The target is the RNA-binding domain of transcription termination factor Rho 1 from Ehrlichia chaffeensis.

Target sequence: AAIGGGVVEILSDGFGFLRSPEANYAASGDDVYISAGQIKKFNLRTGDIVSGEIRAPSEKERYFTLVKAHSINFTD

Starting antibody Fv, with heavy and light chains each numbered sequentially: VH: QVQLVQSGAEVKKPGSSVKVSCKASGGTFSDVNIHWVRQAPGQGLEWIGRIKPEDGTINYNQKFKGRATITADKSTSTAYMELSSLRSEDTAVYYCARSTEERLGVYDYWGQGTLVTVSS VL: QIQLTQSPSSLSASVGDRVTITCSASSSVRAAYWYQQKPGKAPKAWIYYTNNLLSGVPSRFSGSGSGTDYTLTISSLQPEDFATYYCQQIKELPQTFGGGTKVEIK

A model of the two together, with the target as the first chain:
Amino acid sequence: AAIGGGVVEILSDGFGFLRSPEANYAASGDDVYISAGQIKKFNLRTGDIVSGEIRAPSEKERYFTLVKAHSINFTD
Amino acid sequence: QVQLVQSGAEVKKPGSSVKVSCKASGGTFSDVNIHWVRQAPGQGLEWIGRIKPEDGTINYNQKFKGRATITADKSTSTAYMELSSLRSEDTAVYYCARSTEERLGVYDYWGQGTLVTVSS
Amino acid sequence: QIQLTQSPSSLSASVGDRVTITCSASSSVRAAYWYQQKPGKAPKAWIYYTNNLLSGVPSRFSGSGSGTDYTLTISSLQPEDFATYYCQQIKELPQTFGGGTKVEIK
């Protein structure tokens, strides 16, 4: 599984993205999607720094997806 | 196919209340967001609030604090928006719309709109 | 709340013209969403998350932008494109829309 990371940005519907350093933390195709369920499960907040396992988009998806968080703000 | 059908047009007096219904069919109901948006004649779109029936989350635009009540009935797949203490400025077409995480929050289906006219 | 300012508020253009509509946010939003509305009809989703076209939207439409500045572009305007276009942000509550840009065929 690939490893990715970035800064969490949560949208008002409750899902969010990890912002990519390469896009100067702007929205981009390199963003990693985070489901609302994962955000609730890990109590993520905008500004949190996350690293973890990511998966590539399937045929119908446009963004990488966070599948497992390994660290949040440099702690497990 | 997903469809949102709203209740019919209403004419109301100032100070009264209106309750608009929005029945969803052709898709899931509890795991979507149902939004309420209004459009005054010749004007733009104004977000009133949303409900996610799955977990009961409700958020309101503070502009409507105390006047708007959004509810949903999962057994009938119907969302409701009630606006109280009506004023002439509340005359508008009221829309319901749905959004999902799959489409990244876009309002991909809209009801046909309900004209609410407030006049003395 | 985040204000979205659309420019221009209206425009007239000829069939075949390139049309650009801008949406400027008062603070950074994650992405812009765009809706097309024809008179007497509910809005239709057109572009989501800045640059993704909804199914059935002609490829002459595109979206771009980041931070506070977003655009919708029609590369070659067609008669069926006259409508009002609204941008939207969903980063913060209340969710907000731009004031709309009315596109008329000259």

All structures and binding effects described here are computed predictions, and none has been measured.

## Candidate 1: light 91

Engineered into the starting design, which is the first parent, light p.Lys91Ser is predicted to loosen binding slightly. In CDR-L3, Lys91 lies against target Glu9 and Leu11, forms a salt bridge with Glu9, and shares a backbone hydrogen bond with target Ser12. Serine keeps none of these and only grazes the surface, probably because it is too short to seat the loop. The parent stays.

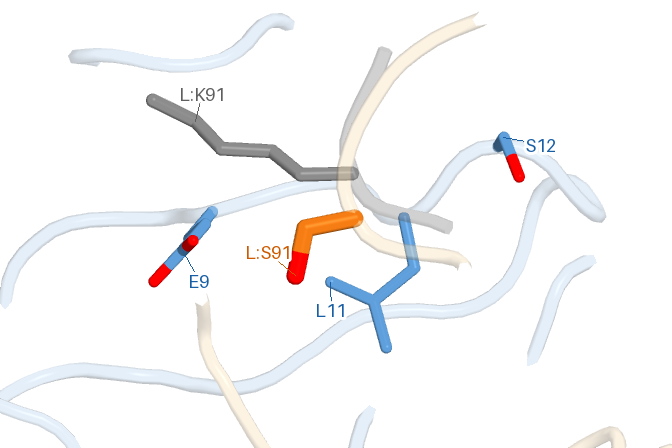
Light p.Lys91Ser beside target Glu9, Leu11 and Ser12, with the old side chain gray, the new one orange and target residues blue. In every panel, a dashed line is a polar contact in that particular model; the description keeps to bonds found in a majority of the models.

## Candidate 2: heavy 107 and light 95

Set against the parent, heavy p.Tyr107Leu / light p.Gln95Arg roughly matches its predicted binding. Neither residue at heavy 107 makes steady contact with the target. In CDR-L3, Gln95 hydrogen-bonds to Ser12 and Asp13 in a target loop, whereas arginine forms a salt bridge with Asp13 alone. The exchange appears even, and neither swap is kept.

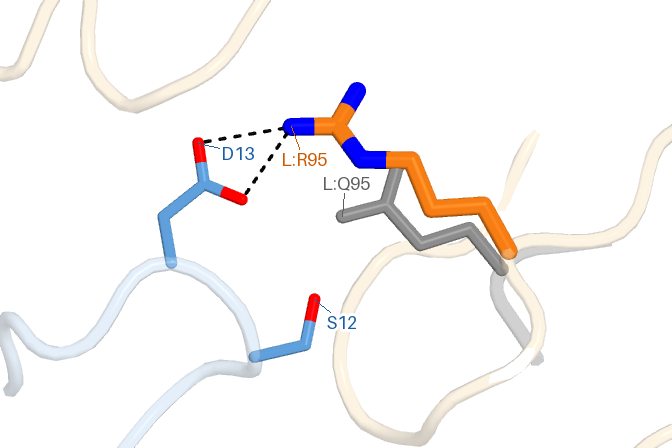
Light p.Gln95Arg with target Ser12 and Asp13.

## Candidate 3: heavy 99

The computed affinity of the heavy p.Ser99His variant decreases. Ser99, in CDR-H3, hydrogen-bonds to target Asp13, while histidine merely rests against it. Heavy Arg50 gains a salt bridge to that aspartate, but packing against target Ala27, Ala36 and Arg62 is lost. A small hydroxyl seems to fit here better than a ring, and serine stays.

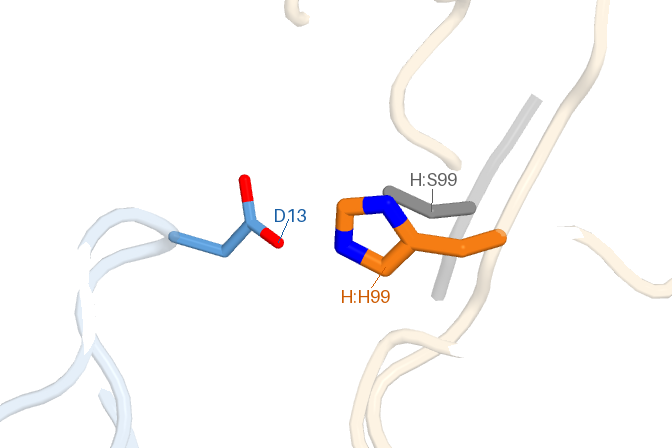
Heavy p.Ser99His next to target Asp13.

## Candidate 4: heavy 103 and light 95

The modelled complex with heavy p.Arg103Leu / light p.Gln95Leu is less tight than the parent's. Heavy 103 has no lasting contact in either form. Leucine at light 95 cannot make glutamine's hydrogen bonds to target Ser12 and Asp13, and heavy Ser99 also loses its bond to Asp13. Removing these polar partners is the likely cost, although the swaps are not tested apart. Both are dropped.

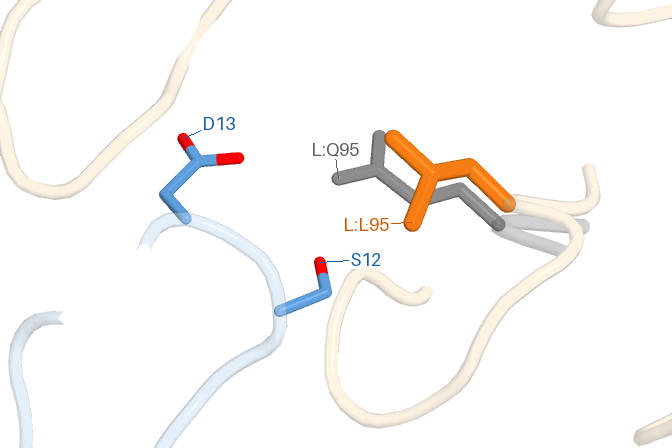
Light p.Gln95Leu with target Ser12 and Asp13.

## Candidate 5: light 91 and 92

The light p.Lys91Leu / p.Glu92Lys variant is predicted to be a slightly better binder, and it becomes the parent. Leu91 gives up the salt bridge to target Glu9 but retains both the packing against Glu9 and Leu11 and the backbone bond to Ser12. Alongside the serine result, this suggests that seating the loop matters more than charge at light 91. Light 92 only brushes target Ser12 before and after. No new contact explains the gain, which cannot be assigned to either swap.

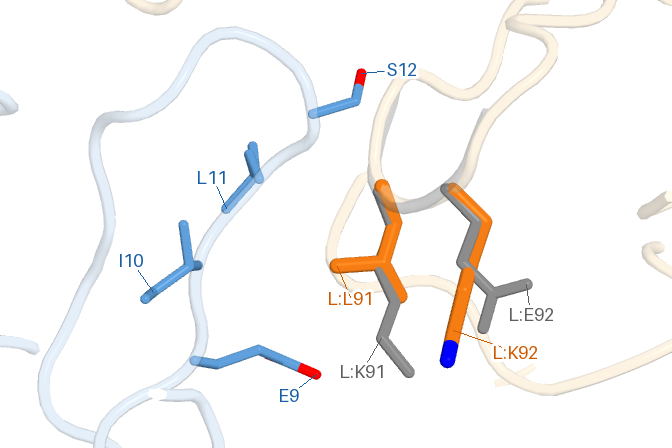
Light p.Lys91Leu / p.Glu92Lys along target Glu9, Ile10, Leu11 and Ser12.

## Candidate 6: heavy 33 and 107

With heavy p.Asn33Ile / p.Tyr107Leu in place, the antibody is expected to bind about as before. In CDR-H1, Asn33 scarcely reaches target Asp13, whereas isoleucine settles against it. Heavy Arg50 also gains a salt bridge to Asp13, and heavy 107 still makes no steady contact. The added contacts bring no clear advantage in this pairing, so the parent is unchanged.

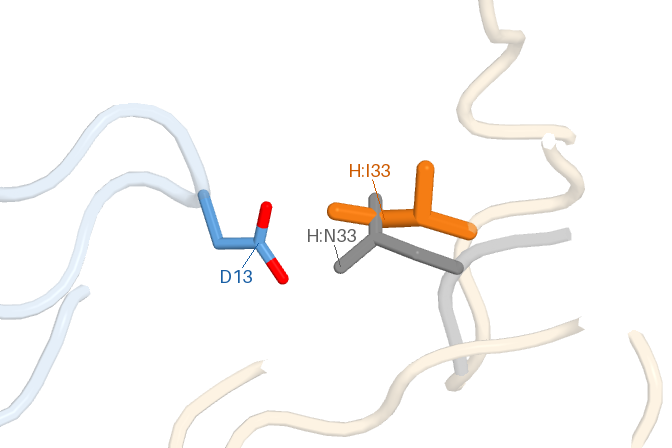
Heavy p.Asn33Ile next to target Asp13.

## Candidate 7: heavy 104 and light 49

Built into the parent, heavy p.Leu104Val / light p.Tyr49Ile greatly loosens predicted binding. Leu104 of CDR-H3 nestles among target Phe15, Phe17, Tyr33 and Tyr63, but the shorter valine reaches only Phe15. Tyr49 of CDR-L2 covers target Phe17 and Tyr63, but isoleucine meets only Tyr63. Hydrogen bonds to target Arg62 and Ser12 also disappear.

Both replacements are hydrophobic, so this aromatic patch seems to demand reach and shape as well. Each swap's share of the loss is unknown, and both are discarded.

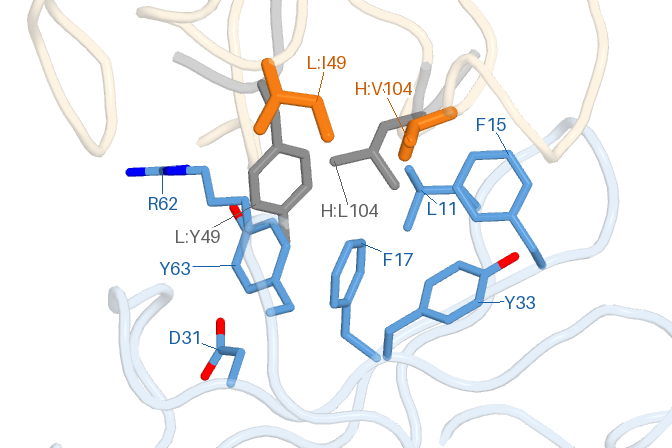
Heavy p.Leu104Val / light p.Tyr49Ile among target Leu11, Phe15, Phe17, Asp31, Tyr33, Arg62 and Tyr63.

## Candidate 8: heavy 52 and light 95

The pair heavy p.Lys52Ile / light p.Gln95Arg outperforms the parent in predicted binding and replaces it. Light Arg95 again trades glutamine's hydrogen bonds for a salt bridge with target Asp13. Heavy 52, in CDR-H2, has no steady contact as either residue, yet its neighbours change: heavy Arg50 gains a salt bridge to target Asp13, and heavy Asp55 loses one to target Lys40.

Because Arg95 brings no gain in candidate 2, an indirect effect of Ile52 is plausible. The Arg50 bridge is an incomplete explanation, since it also appears in candidates 3, 4 and 6.

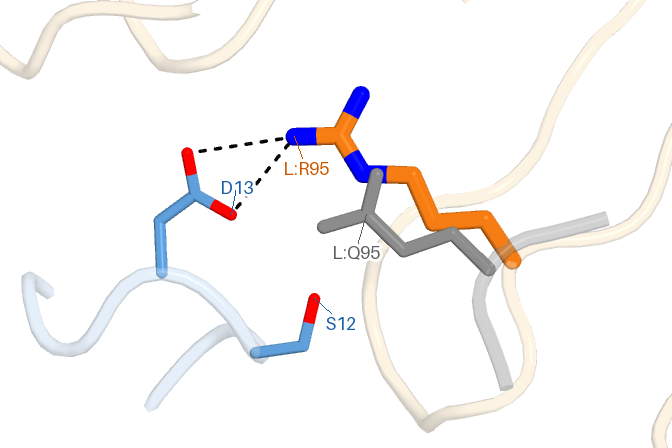
Light p.Gln95Arg beside target Ser12 and Asp13.

## Candidate 9: heavy 99 and light 91

Predicted affinity falls sharply for heavy p.Ser99Asp / light p.Leu91Pro. The antibody cannot be placed reliably on the target, so any explanation rests on the parent's contacts. Aspartate would put a negative charge where heavy Ser99 bonds to target Asp13. Proline lacks an amide hydrogen and restricts the backbone where light Leu91 bonds to target Ser12. Either could be harmful, and neither is kept.

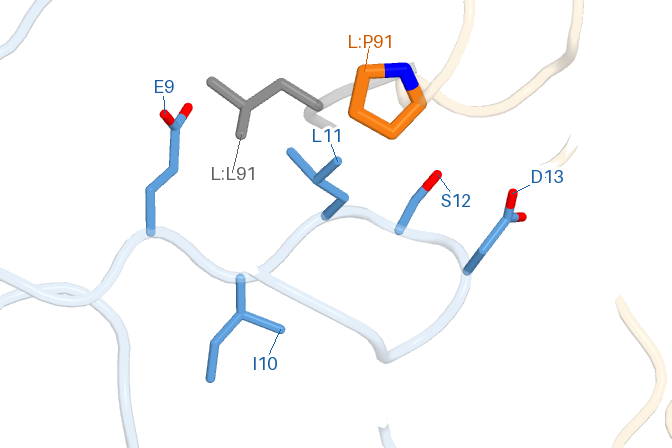
Light p.Leu91Pro with target Glu9 through Asp13.

## Candidate 10: light 30

The complex with light p.Arg30Tyr is modelled to be about as tight as the parent's. Arg30, in CDR-L1, forms a salt bridge with target Glu9 but sits near the like charge of target Arg19. Tyrosine lies across target Glu9, Phe17, Arg19 and Asp31, hydrogen-bonding to Asp31 and the Arg19 backbone. Broader contact and less repulsion may offset the lost bridge. Arginine stays.

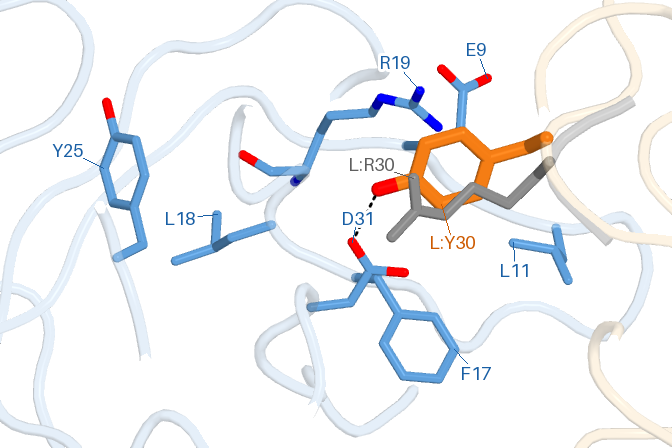
Light p.Arg30Tyr among target residues including Glu9, Phe17, Arg19, Tyr25 and Asp31.

## Candidate 11: heavy 101

The heavy p.Glu101Leu variant is predicted to be a far worse binder than the parent. Glu101, in CDR-H3, fits against target Phe15, Tyr33, Ser35 and Ala36, hydrogen-bonding to Tyr33 and the backbone of helical Ala36. Leucine loses all of this and touches target Asp13 instead, while heavy Leu104 slips off target Phe17 and Tyr63. The carboxylate probably anchors the loop in a way a hydrocarbon cannot. The swap is rejected.

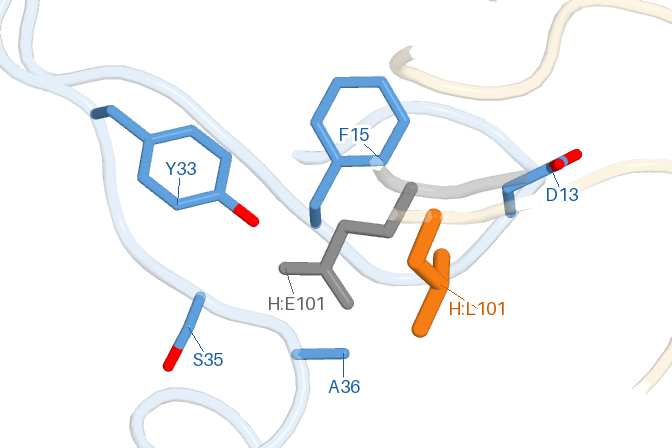
Heavy p.Glu101Leu with target Asp13, Phe15, Tyr33, Ser35 and Ala36.

## Candidate 12: light 95

After the reversion light p.Arg95Gln, the antibody is expected to bind much as before. Hydrogen bonds to target Ser12 and Asp13 return in place of the salt bridge. The two residues therefore look interchangeable, which points to heavy Ile52 as the likelier source of the gain in candidate 8. The parent retains Arg95.

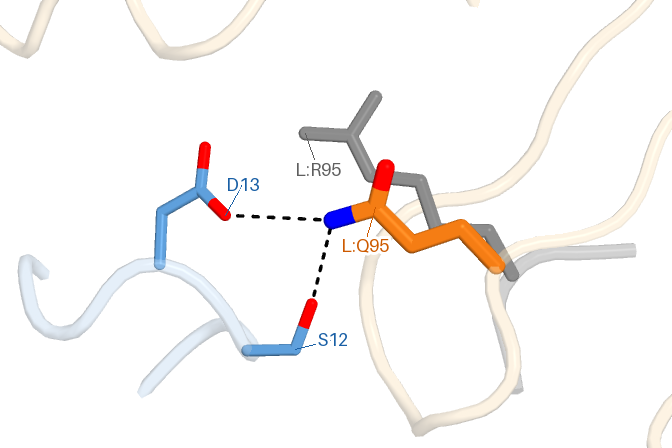
Light p.Arg95Gln with target Ser12 and Asp13.

## Candidate 13: heavy 101

Introduced into the parent, heavy p.Glu101Asn loosens computed binding. Asparagine still touches target Phe15 but loses glutamate's other contacts, including the hydrogen bonds to target Tyr33 and Ala36. Polarity alone seems insufficient, and the site probably calls for glutamate's length, its charge or both. Glu101 stays.

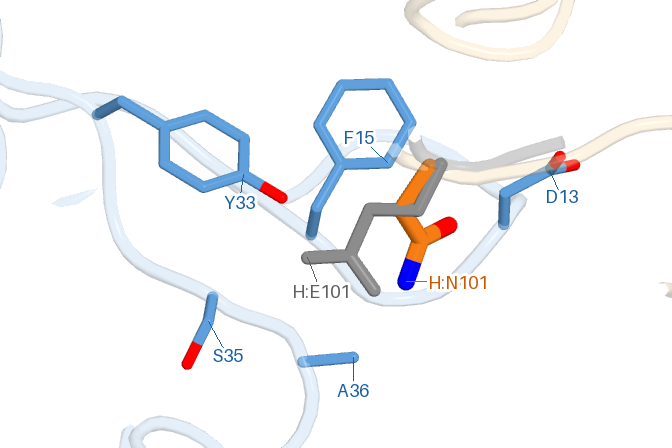
Heavy p.Glu101Asn with target Asp13, Phe15, Tyr33, Ser35 and Ala36.

## Candidate 14: light 48 and 91

In predicted binding, light p.Tyr48Glu / p.Leu91Asn stands about level with the parent. The framework swap at light 48 removes only a glancing contact with target Arg62. Light Asn91 replaces leucine's packing with a hydrogen bond to target Glu9 and keeps the backbone bond to Ser12, apparently another way to seat the loop. Heavy Leu104 loses touch with target Phe17 and Tyr63 without a net penalty, so those contacts alone may not explain the earlier losses. Neither swap is carried forward.

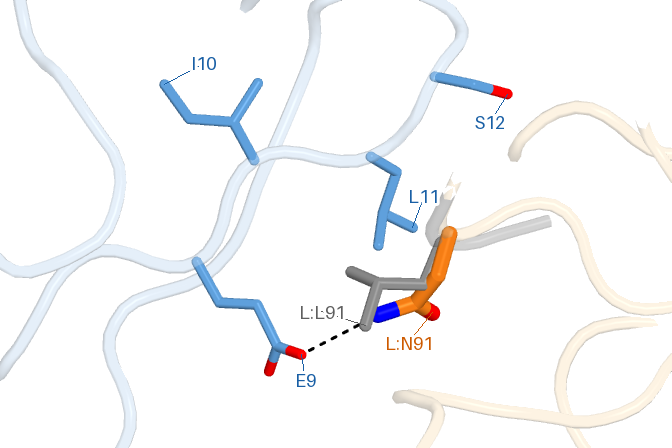
Light p.Leu91Asn along target Glu9, Ile10, Leu11 and Ser12.

## Candidate 15: heavy 33

The predicted affinity of the heavy p.Asn33Ile variant increases slightly, making it the parent. Isoleucine presses against target Asp13, which asparagine only skims, and no other contact changes. A closer fit is the likely benefit. The same swap gives no clear gain in candidate 6, but there it has a different parent and a companion swap.

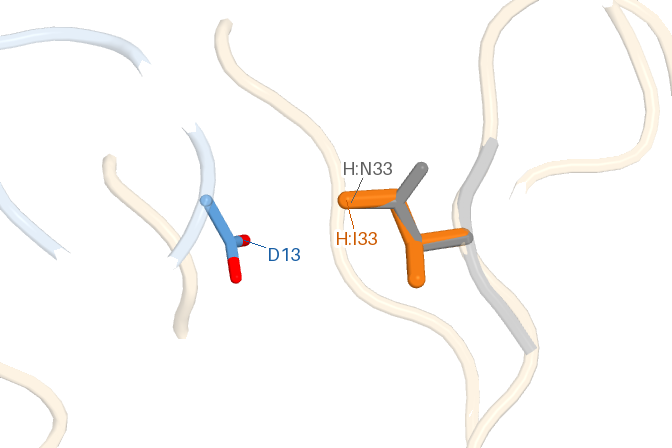
Heavy p.Asn33Ile beside target Asp13.

## Candidate 16: light 53

Carrying light p.Leu53Asp, the antibody is expected to bind about as before. This CDR-L2 position has no steady contact with the target in either form, which may be why it tolerates a new charge. Nearby, light Asn51 gains hydrogen bonds to target Arg62, while heavy Leu104 loses contact with target Phe17. Leucine is retained.

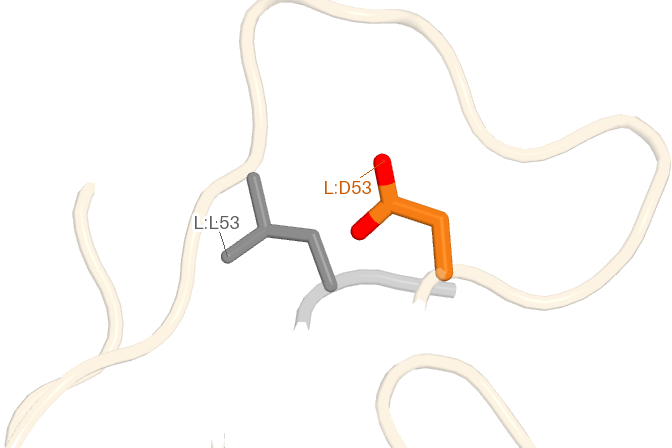
Light p.Leu53Asp, with no target residue near enough to be drawn.

## Candidate 17: light 95

Engineered into the parent, light p.Arg95Lys loosens predicted binding and is not kept. Both residues form a salt bridge with target Asp13, so the contacts do not explain the difference. Arginine and glutamine both end in flat groups that hydrogen-bond in several directions, and that geometry may matter more than positive charge.

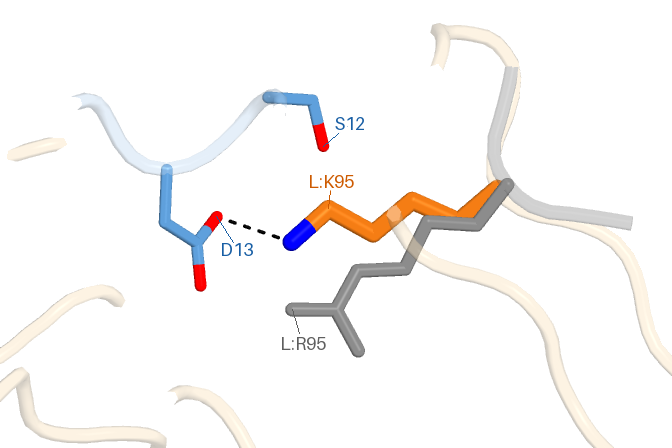
Light p.Arg95Lys with target Ser12 and Asp13.

## The final design

Candidate 15 is the best design overall and is predicted to bind far better than the start, with a confidently modelled interface. It carries heavy p.Asn33Ile / p.Lys52Ile and light p.Lys91Leu / p.Glu92Lys / p.Gln95Arg.

Final sequence: VH: QVQLVQSGAEVKKPGSSVKVSCKASGGTFSDVIIHWVRQAPGQGLEWIGRIIPEDGTINYNQKFKGRATITADKSTSTAYMELSSLRSEDTAVYYCARSTEERLGVYDYWGQGTLVTVSS VL: QIQLTQSPSSLSASVGDRVTITCSASSSVRAAYWYQQKPGKAPKAWIYYTNNLLSGVPSRFSGSGSGTDYTLTISSLQPEDFATYYCQQILKLPRTFGGGTKVEIK

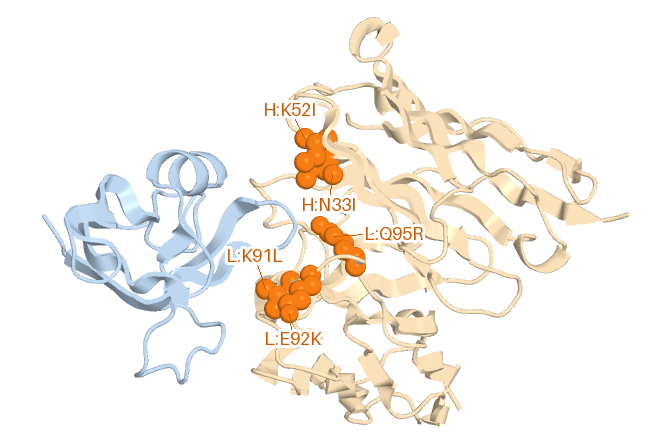
The whole final complex, with the target pale blue, the antibody pale orange and side chains that differ from the start as orange spheres.

## What this target wants

On the target's aromatic patch, the predictions favor glutamate at heavy 101, bonded to target Tyr33 and the Ala36 backbone. They also favor leucine at heavy 104 together with tyrosine at light 49 to cover the rings.

Around target Asp13, they favor a small hydrogen-bonding serine at heavy 99, arginine or glutamine at light 95 and, modestly, isoleucine at heavy 33. Heavy Arg50 adds a salt bridge, and isoleucine at heavy 52 seems to help indirectly.

Along target Glu9 to Ser12, where light Ile90 and Leu93 also pack, the preference at light 91 is for a residue that engages Glu9 and preserves the backbone bond to Ser12, as leucine, lysine and asparagine do. Light 30 accepts arginine or tyrosine.

The predictions disfavor leucine or asparagine at heavy 101, histidine at heavy 99, lysine at light 95 and, mildly, serine at light 91. Paired swaps also caution against shrinking heavy 104 and light 49, leucine at light 95, proline at light 91, and an acid at heavy 99 facing target Asp13.